Biochemist: The target is the bacteriocin resistance YdeI/OmpD-like protein from Actinomycetes.

Target sequence: MMIFADTASWRDWLAEHHDSATEIWVVLAKTGAPGLTYEHALQEALCYGWIDGLTRRRDSSTYIQRYTPRRPKSPWSPRNLARAELLRQQGRMHPAGQLALDRAAVPA

Starting minibinder: MSELAEKVLEAALEALDSGGYMSESVKKEFKQLIEERPDEAVIVLQELMDLIPDGGPPEAKKVLKKYLKKAKERAAQ

The two are predicted to dock like this:
């Protein structure tokens, strides 16, 4: 499990490890608590072709969430498609994230 | 629990572990479990709800809440 000081530190980890790591458990803040939020963490993960997974309890203000590389055939929720499109429009998508999006457009 | 309940729990855990998207096939399995074994459906859906922390994935929570309500209504019949 890892604690990131901010969104930028999480993004830096993804930039260095997205194509070699197989999972990470990230400490996230519960509603109203200080720290890296679910929404910010998910947005950065999508930029690098990663996706959120299961959660586990940690303490009264935090929990941990599993992040993994997105599998090639993993279905995309409509909400995550909307997030990815916004990230693309903002110029935030890394080529790895764009590749994961392009795979979703190809029929099985 | 029955084999059906275990299969449904496993499918839902896989969905939660891959972005929380409850596909139409997962929803169909929820419906089948609710019809065939409503008491077990309540247990399974409550366990899945308990995995979603405050501030966690809202989309999965919404779907699970809907089916948990349906399971409880069916179990009360």
């Amino acid at each position: 499990m890892m604690i990131f000081a901010d969104t930028a530190s999480w993004r830096d980890w993804l930039a260095e490890h997205h194509d070699s790591a197989t999972e990470i458990w990230v400490v996230l803040a519960k509603t109203g608590a200080p720290g890296l939020t679910y929404e910010h963490a998910l947005q950065e993960a999508l930029c690098y072709g990663w996706i959120d997974g299961l959660t586990r309890r940690r303490d009264s203000s935090t929990y941990i969430q599993r992040y993994t590389p997105r599998r090639p055939k993993s279905p995309w929720s409509p909400r995550n498609l909307a997030r990815a499109e916004l990230l693309r429009q903002q110029g935030r998508m890394h080529p790895a994230g764009q590749l994961a999006l392009d795979r979703a457009a190809v029929p099985a | 629990m029955s084999e059906l309940a275990e299969k449904v729990l496993e499918a839902a855990l896989e969905a939660l572990d891959s972005g929380g998207y409850m596909s139409e096939s997962v929803k169909k399995e929820f419906k089948q479990l609710i019809e065939e074994r409503p008491d077990e459906a309540v247990i399974v859906l409550q366990e899945l709800m308990d995995l979603i922390p405050d501030g966690g994935p809202p989309e999965a929570k919404k779907v699970l809440k809907k089916y948990l309500k349906k399971a409880k209504e069916r179990a009360a019949q």

Structural biologist: The structures and binding effects here are all predictions, so experiments might show something different.

Biochemist: The first step changes the binder with I52→L and D54→L. What happens?

Structural biologist: The pair is predicted to impair binding. In the starting binder, loop residue I52 grazes the target's T55, and D54 hydrogen-bonds to the target's T31. The variant cannot be placed reliably on the target, so there are no new contacts to interpret. The starting design remains the baseline.

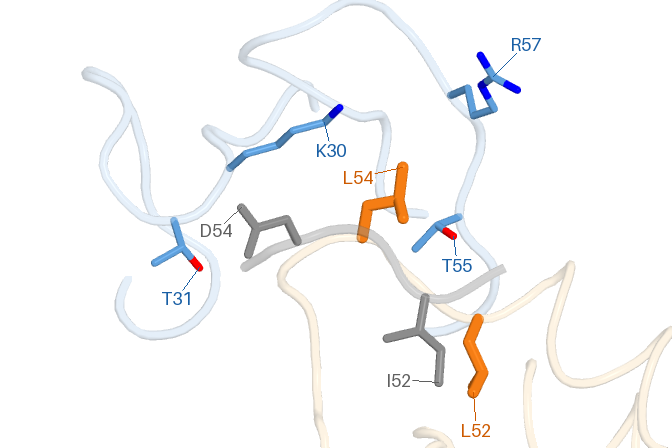
Binder changes I52→L and D54→L, with old side chains gray, new ones orange, and target residues K30, T31, T55 and R57 blue. Here and below, any dashes link polar atoms that lie close in one sampled model; the description keeps to bonds found in a majority of the models.

Biochemist: What about S18→D, in the loop after the binder's first helix?

Structural biologist: Predicted affinity rises sharply. Serine only brushes the target's I51, D52, G53 and S74, whereas aspartate forms a hydrogen bond with S74. The carboxylate reaches farther and is a strong acceptor, and its charge probably suits the target's nearby R71. This becomes the baseline.

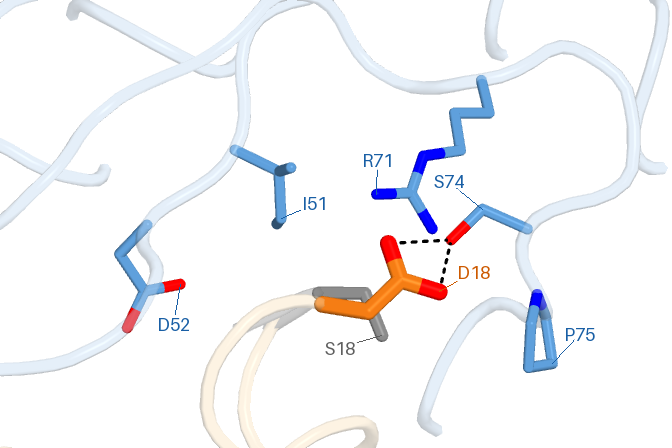
Binder change S18→D beside target residues D52, R71 and S74.

Biochemist: And E59→L, in the binder's fourth helix?

Structural biologist: That is expected to hurt badly. Glutamate lies against the target's R79 and forms salt bridges with both R79 and R83. Leucine has no charge to offer these arginines and keeps only a faint contact with R79. The hydrogen bond from binder D54 to target T31 disappears too. E59 stays.

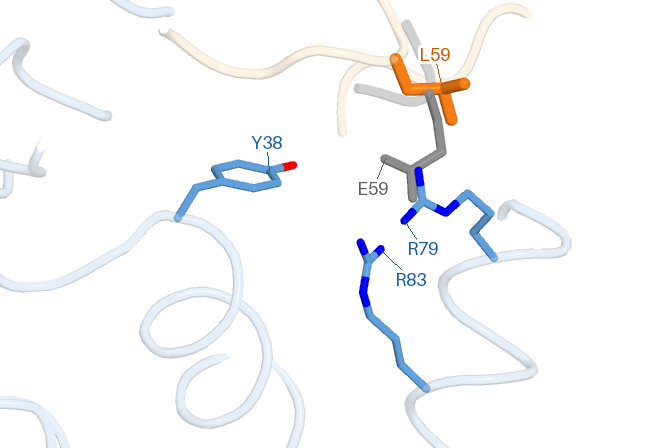
Binder change E59→L with target residues Y38, R79 and R83.

Biochemist: How do M49→V and P57→Q fare together?

Structural biologist: They are predicted to improve binding, and both enter the baseline. Binder position 49 makes no lasting target contact with either side chain. At 57, glutamine keeps proline's packing against the target's Y38 and adds hydrogen bonds to the target's D52 and the backbone of its G53. Nearby, binder D54 gains a backbone-to-backbone hydrogen bond with target T31, while binder G55 loses its bond to target Y63. The glutamine amide is the likelier contributor, but this step doesn't separate the two changes.

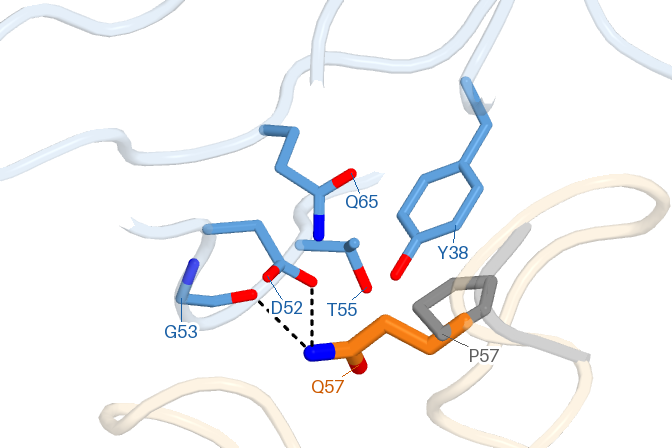
Binder change P57→Q with target residues Y38, D52 and G53.

Biochemist: What does K69→A do?

Structural biologist: Predicted affinity is essentially unchanged. Neither lysine nor alanine at this spot in the binder's fourth helix makes a persistent contact with the target. The baseline keeps K69.

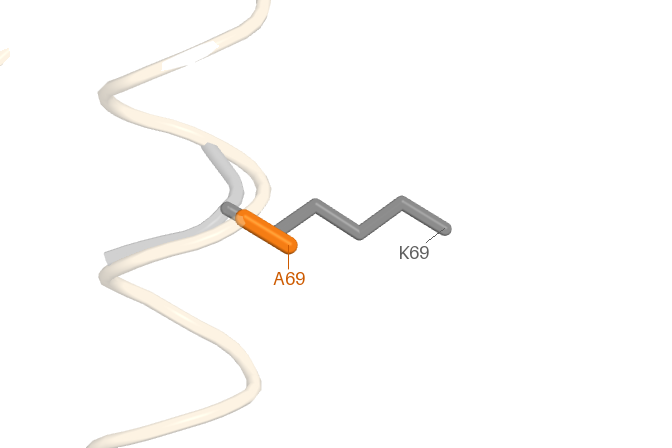
Binder change K69→A, with no target residue close enough to draw.

Biochemist: And P53→W, in the loop after the binder's third helix?

Structural biologist: It is predicted to diminish binding greatly. Proline rests against the target's strand residues T55 and Y63. Tryptophan touches both, reaches the target's R56 and R57, and makes a backbone hydrogen bond to T55, while binder G56 gains one to Y63. Those added contacts don't explain the result. Perhaps proline's rigid ring holds the loop in a useful shape, or the bulky indole fits only with strain. P53 stays.

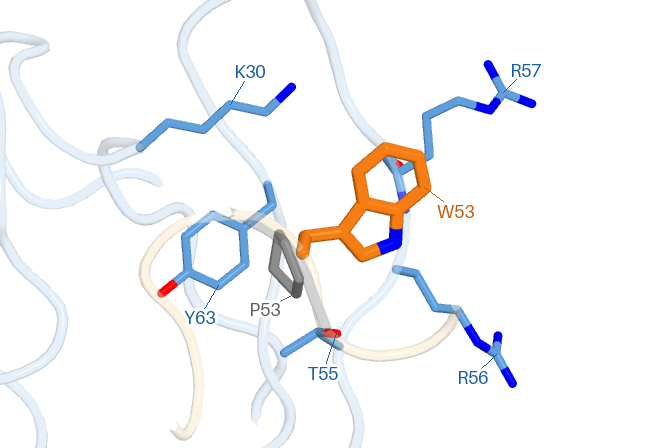
Binder change P53→W among target residues T55, R56, R57 and Y63.

Biochemist: What comes of S23→T?

Structural biologist: It is predicted to boost binding. Serine in this binder loop has no stable contact with the target, but threonine packs against the target's P75. Its extra methyl group plausibly gives the proline ring a small nonpolar surface to meet. T23 joins the baseline.

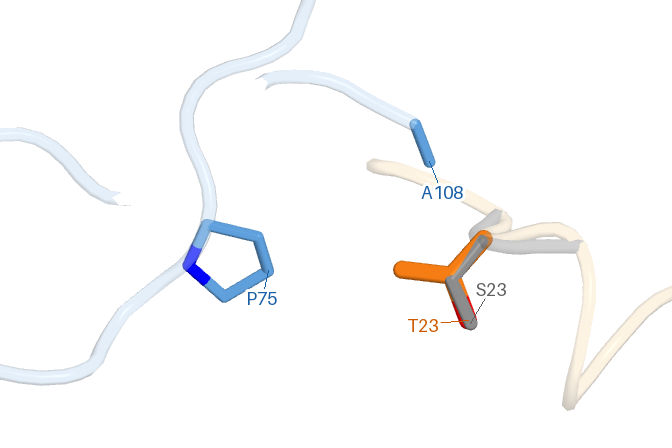
Binder change S23→T with target residues P75 and A108.

Biochemist: What about D54→L on its own?

Structural biologist: Predicted affinity holds about level, so D54 stays. Aspartate bonds to the target's T31 through both backbone and side chain. Leucine keeps the backbone bond and replaces the other with packing. This suggests that the trouble in the first step comes from I52→L or from the combination, although the baseline there is different.

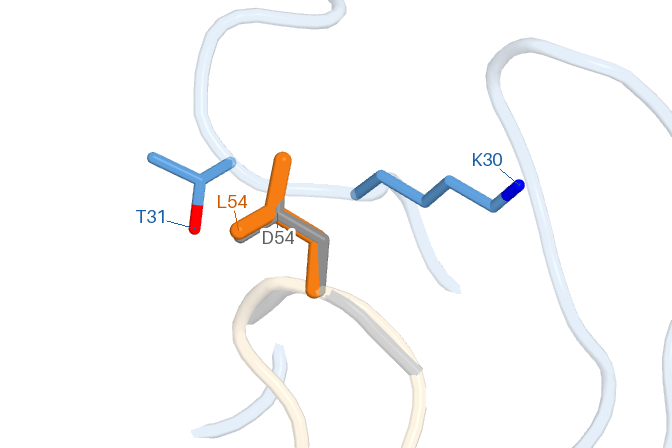
Binder change D54→L beside target residues K30 and T31.

Biochemist: And E24→W with D54→W?

Structural biologist: That pair is expected to hurt, and neither is kept. Position 24, in the binder's second helix, has no consistent target contact before or after. Tryptophan at 54 retains the backbone bond to the target's T31 and trades the side-chain bond for packing. Elsewhere, a salt bridge that the baseline makes between binder D18 and target R71 is lost. The cost can't be assigned to either tryptophan alone.

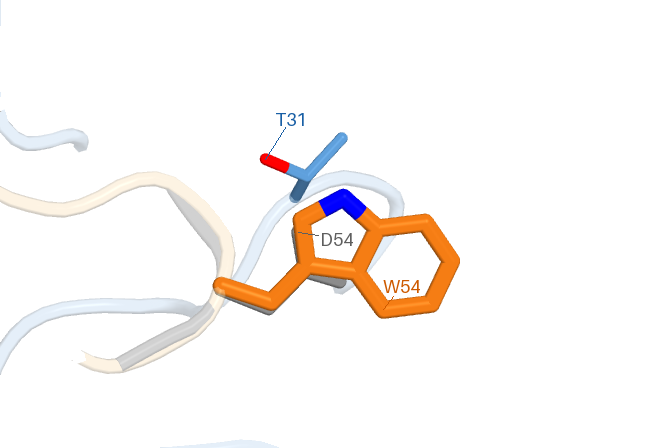
Binder change D54→W beside target residue T31.

Biochemist: How does D17→T do, in the binder's first helix?

Structural biologist: Predicted affinity falls. Aspartate packs against the target's L54, hydrogen-bonds to that residue's backbone and forms a salt bridge with the target's R66. Threonine preserves only the packing. It is uncharged and probably too short to replace the carboxylate's polar contacts, so D17 remains.

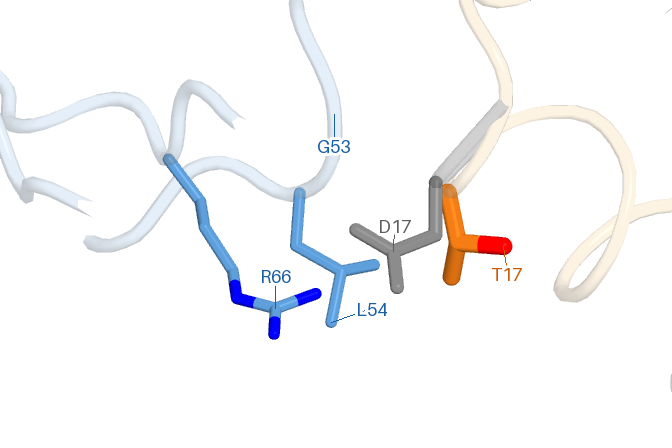
Binder change D17→T with target residues G53, L54 and R66.

Biochemist: What happens with Q57→S?

Structural biologist: Binding is predicted to stay much the same. Serine gives up glutamine's hydrogen bonds to the target's D52 and G53, but still touches the target's Y38 and now hydrogen-bonds to it. Binder D54 loses its backbone bond to target T31 and picks up packing with target K30. The gains may roughly offset the losses. The baseline keeps Q57.

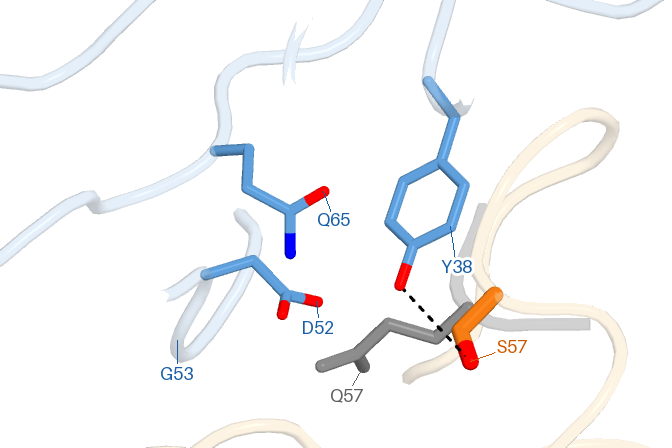
Binder change Q57→S with target residues Y38, D52 and G53.

Biochemist: And D54→M?

Structural biologist: It is expected to make little difference. Like leucine, methionine keeps the backbone bond to the target's T31 and leans on that residue in place of the side-chain hydrogen bond. That seems an even exchange, and D54 stays.

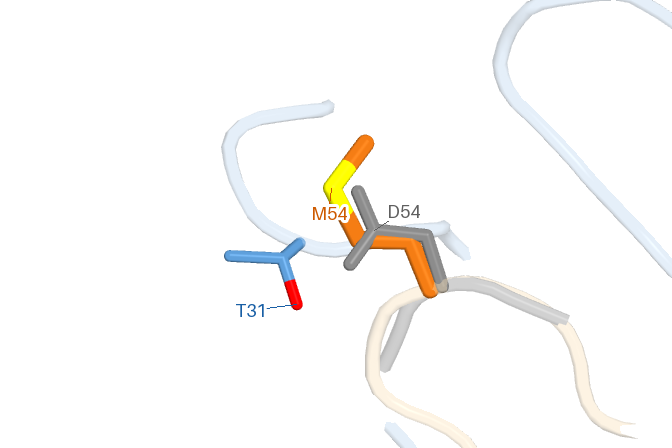
Binder change D54→M beside target residue T31.

Biochemist: What about T23→F together with Q57→Y?

Structural biologist: They are predicted to impair binding severely, and neither is carried forward. In the baseline, binder T23 meets target P75, and binder Q57 engages target Y38, D52 and G53. With both aromatic rings, no dependable bound arrangement emerges. Crowding is a reasonable guess, but there are no contacts to show which site is responsible.

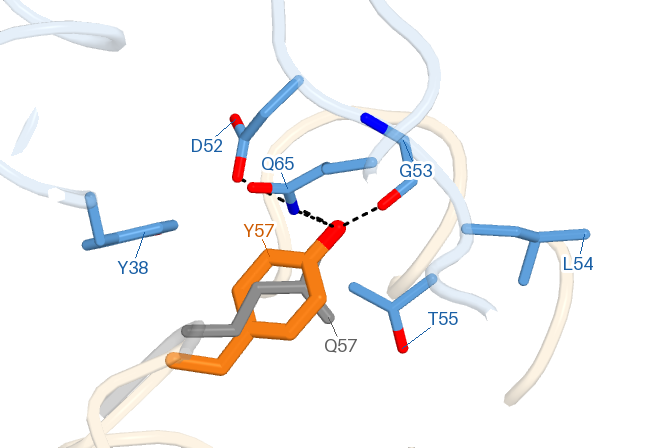
Binder change Q57→Y with target residues Y38, D52, G53 and T55.

Biochemist: How about D54→N?

Structural biologist: Predicted affinity hardly moves, and the baseline stands. Asparagine keeps the backbone bond to the target's T31 without the side-chain bond, again suggesting that the charge here is dispensable. The salt bridge from binder D18 to target R71 also drops out, so its loss alone probably doesn't explain the result with two tryptophans.

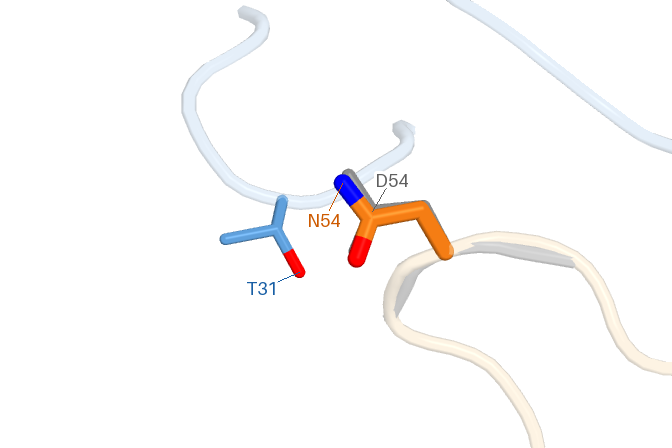
Binder change D54→N beside target residue T31.

Biochemist: What does D17→Y do?

Structural biologist: Predicted affinity falls steeply. Like threonine, tyrosine still contacts the target's L54 but loses both the hydrogen bond to its backbone and the salt bridge to the target's R66. Binder E59 also ends up near the target's E39, a like charge. Both replacements point to a need for the carboxylate, and the ring's bulk may add to the cost. D17 is retained.

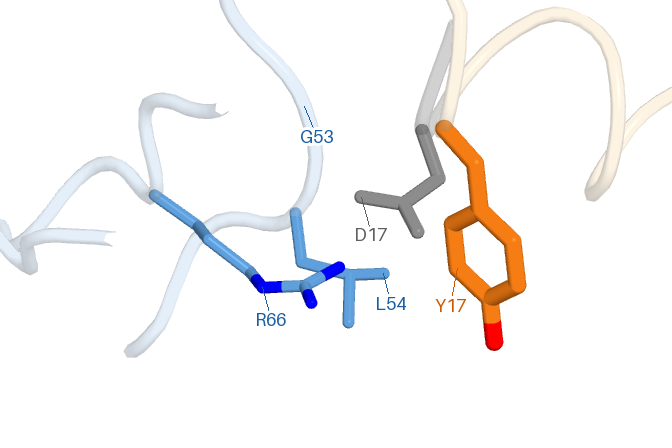
Binder change D17→Y with target residues G53, L54 and R66.

Biochemist: And L16→M with Q57→A?

Structural biologist: This step is predicted to diminish binding, so both are set aside. At binder position 16, leucine and methionine alike only skim the target's D52, G53 and L54. Alanine at 57 still meets the target's Y38 but cannot make glutamine's hydrogen bonds, and binder D54 loses its backbone bond to target T31. Unlike serine, alanine offers no substitute hydrogen bond. That may explain the difference, though methionine could contribute.

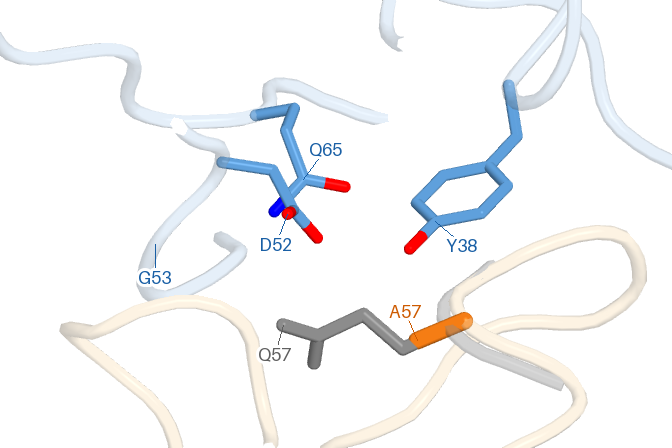
Binder change Q57→A with target residues Y38, D52 and G53.

Biochemist: What about L16→N with D18→H?

Structural biologist: They are expected to hurt, and the baseline stays as it is. Asparagine at 16 makes the same glancing contacts as leucine. At 18, aspartate has a salt bridge to the target's R71 and a hydrogen bond to its S74. Histidine has neither, and instead lies against R71 and hydrogen-bonds to it, while binder E14 takes up a salt bridge with that arginine. A mostly neutral ring may suit this site less well, but the two changes aren't separated.

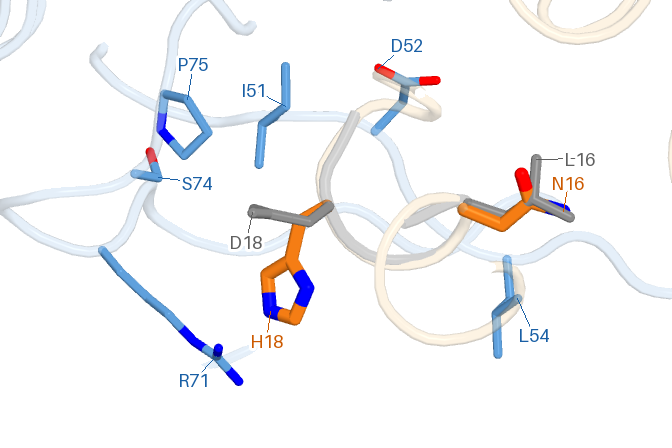
Binder changes L16→N and D18→H with target residues D52, L54, R71 and S74.

Biochemist: How does T23→L fare?

Structural biologist: It is predicted to impair binding substantially. Threonine's contact with the target's P75 is lost, leucine finds no lasting partner, and binder M22 settles against P75 instead. That suggests the larger side chain shifts how this loop sits. T23 stays.

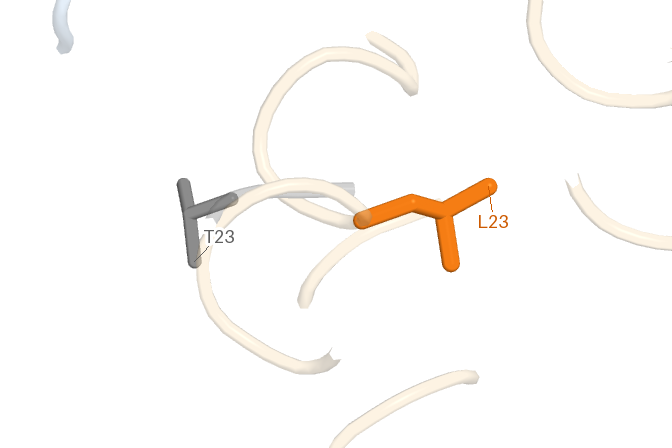
Binder change T23→L, with the old binder laid onto the new pose and no target residue close enough to draw.

Biochemist: And Q57→F?

Structural biologist: Predicted affinity falls, so Q57 is kept. Phenylalanine spreads over the target's Y38, D52, G53 and T55, but loses the hydrogen bonds to D52 and G53. It probably covers polar groups without giving them a partner, a cost that broader packing doesn't repay.

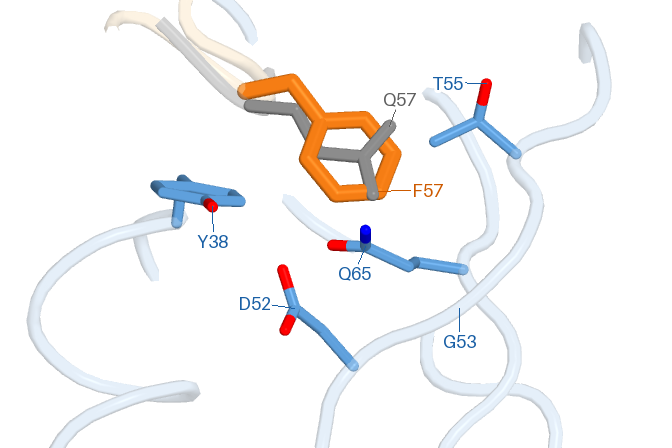
Binder change Q57→F with target residues Y38, D52, G53 and T55.

Biochemist: Which design comes out best overall?

Structural biologist: The one carrying S18→D, S23→T, M49→V and P57→Q. It is predicted to bind far better than the starting design, and its interface is modelled with confidence.

Its sequence: MSELAEKVLEAALEALDDGGYMTESVKKEFKQLIEERPDEAVIVLQELVDLIPDGGQPEAKKVLKKYLKKAKERAAQ

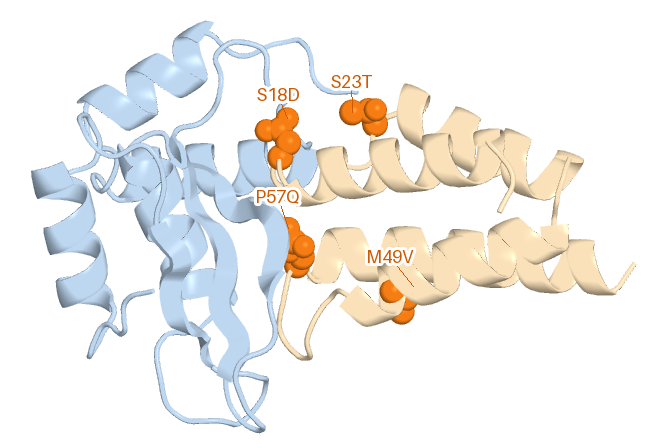
The whole final complex, with the target pale blue, the binder pale orange, and side chains that differ from the start as orange spheres.

Biochemist: So what does this target want from a binder?

Structural biologist: The predictions favor acidic side chains facing the target's arginines. Binder D17 pairs with target R66 and bonds to the L54 backbone, binder D18 engages target R71 and S74, and binder E59 bridges target R79 and R83.

They also favor compact packing, with threonine at binder position 23 against target P75 and proline at 53 against target T55 and Y63. Binder position 57 does best with a side chain that can both touch target Y38 and form a hydrogen bond, with glutamine and serine about equal. Position 54 is more tolerant, accepting leucine, methionine or asparagine while its backbone holds target T31.

The modelled interface also includes binder Y21 along target residues 75 to 78, binder P58 against target Y38, and backbone hydrogen bonds from binder G19, L51 and G55, though no step tests those positions.

The predictions argue against removing the acids at 17, 18 and 59, putting large side chains at 23 or 53, and placing an aromatic ring at 57. They favor matched charges and hydrogen bonds over simply touching more of the target.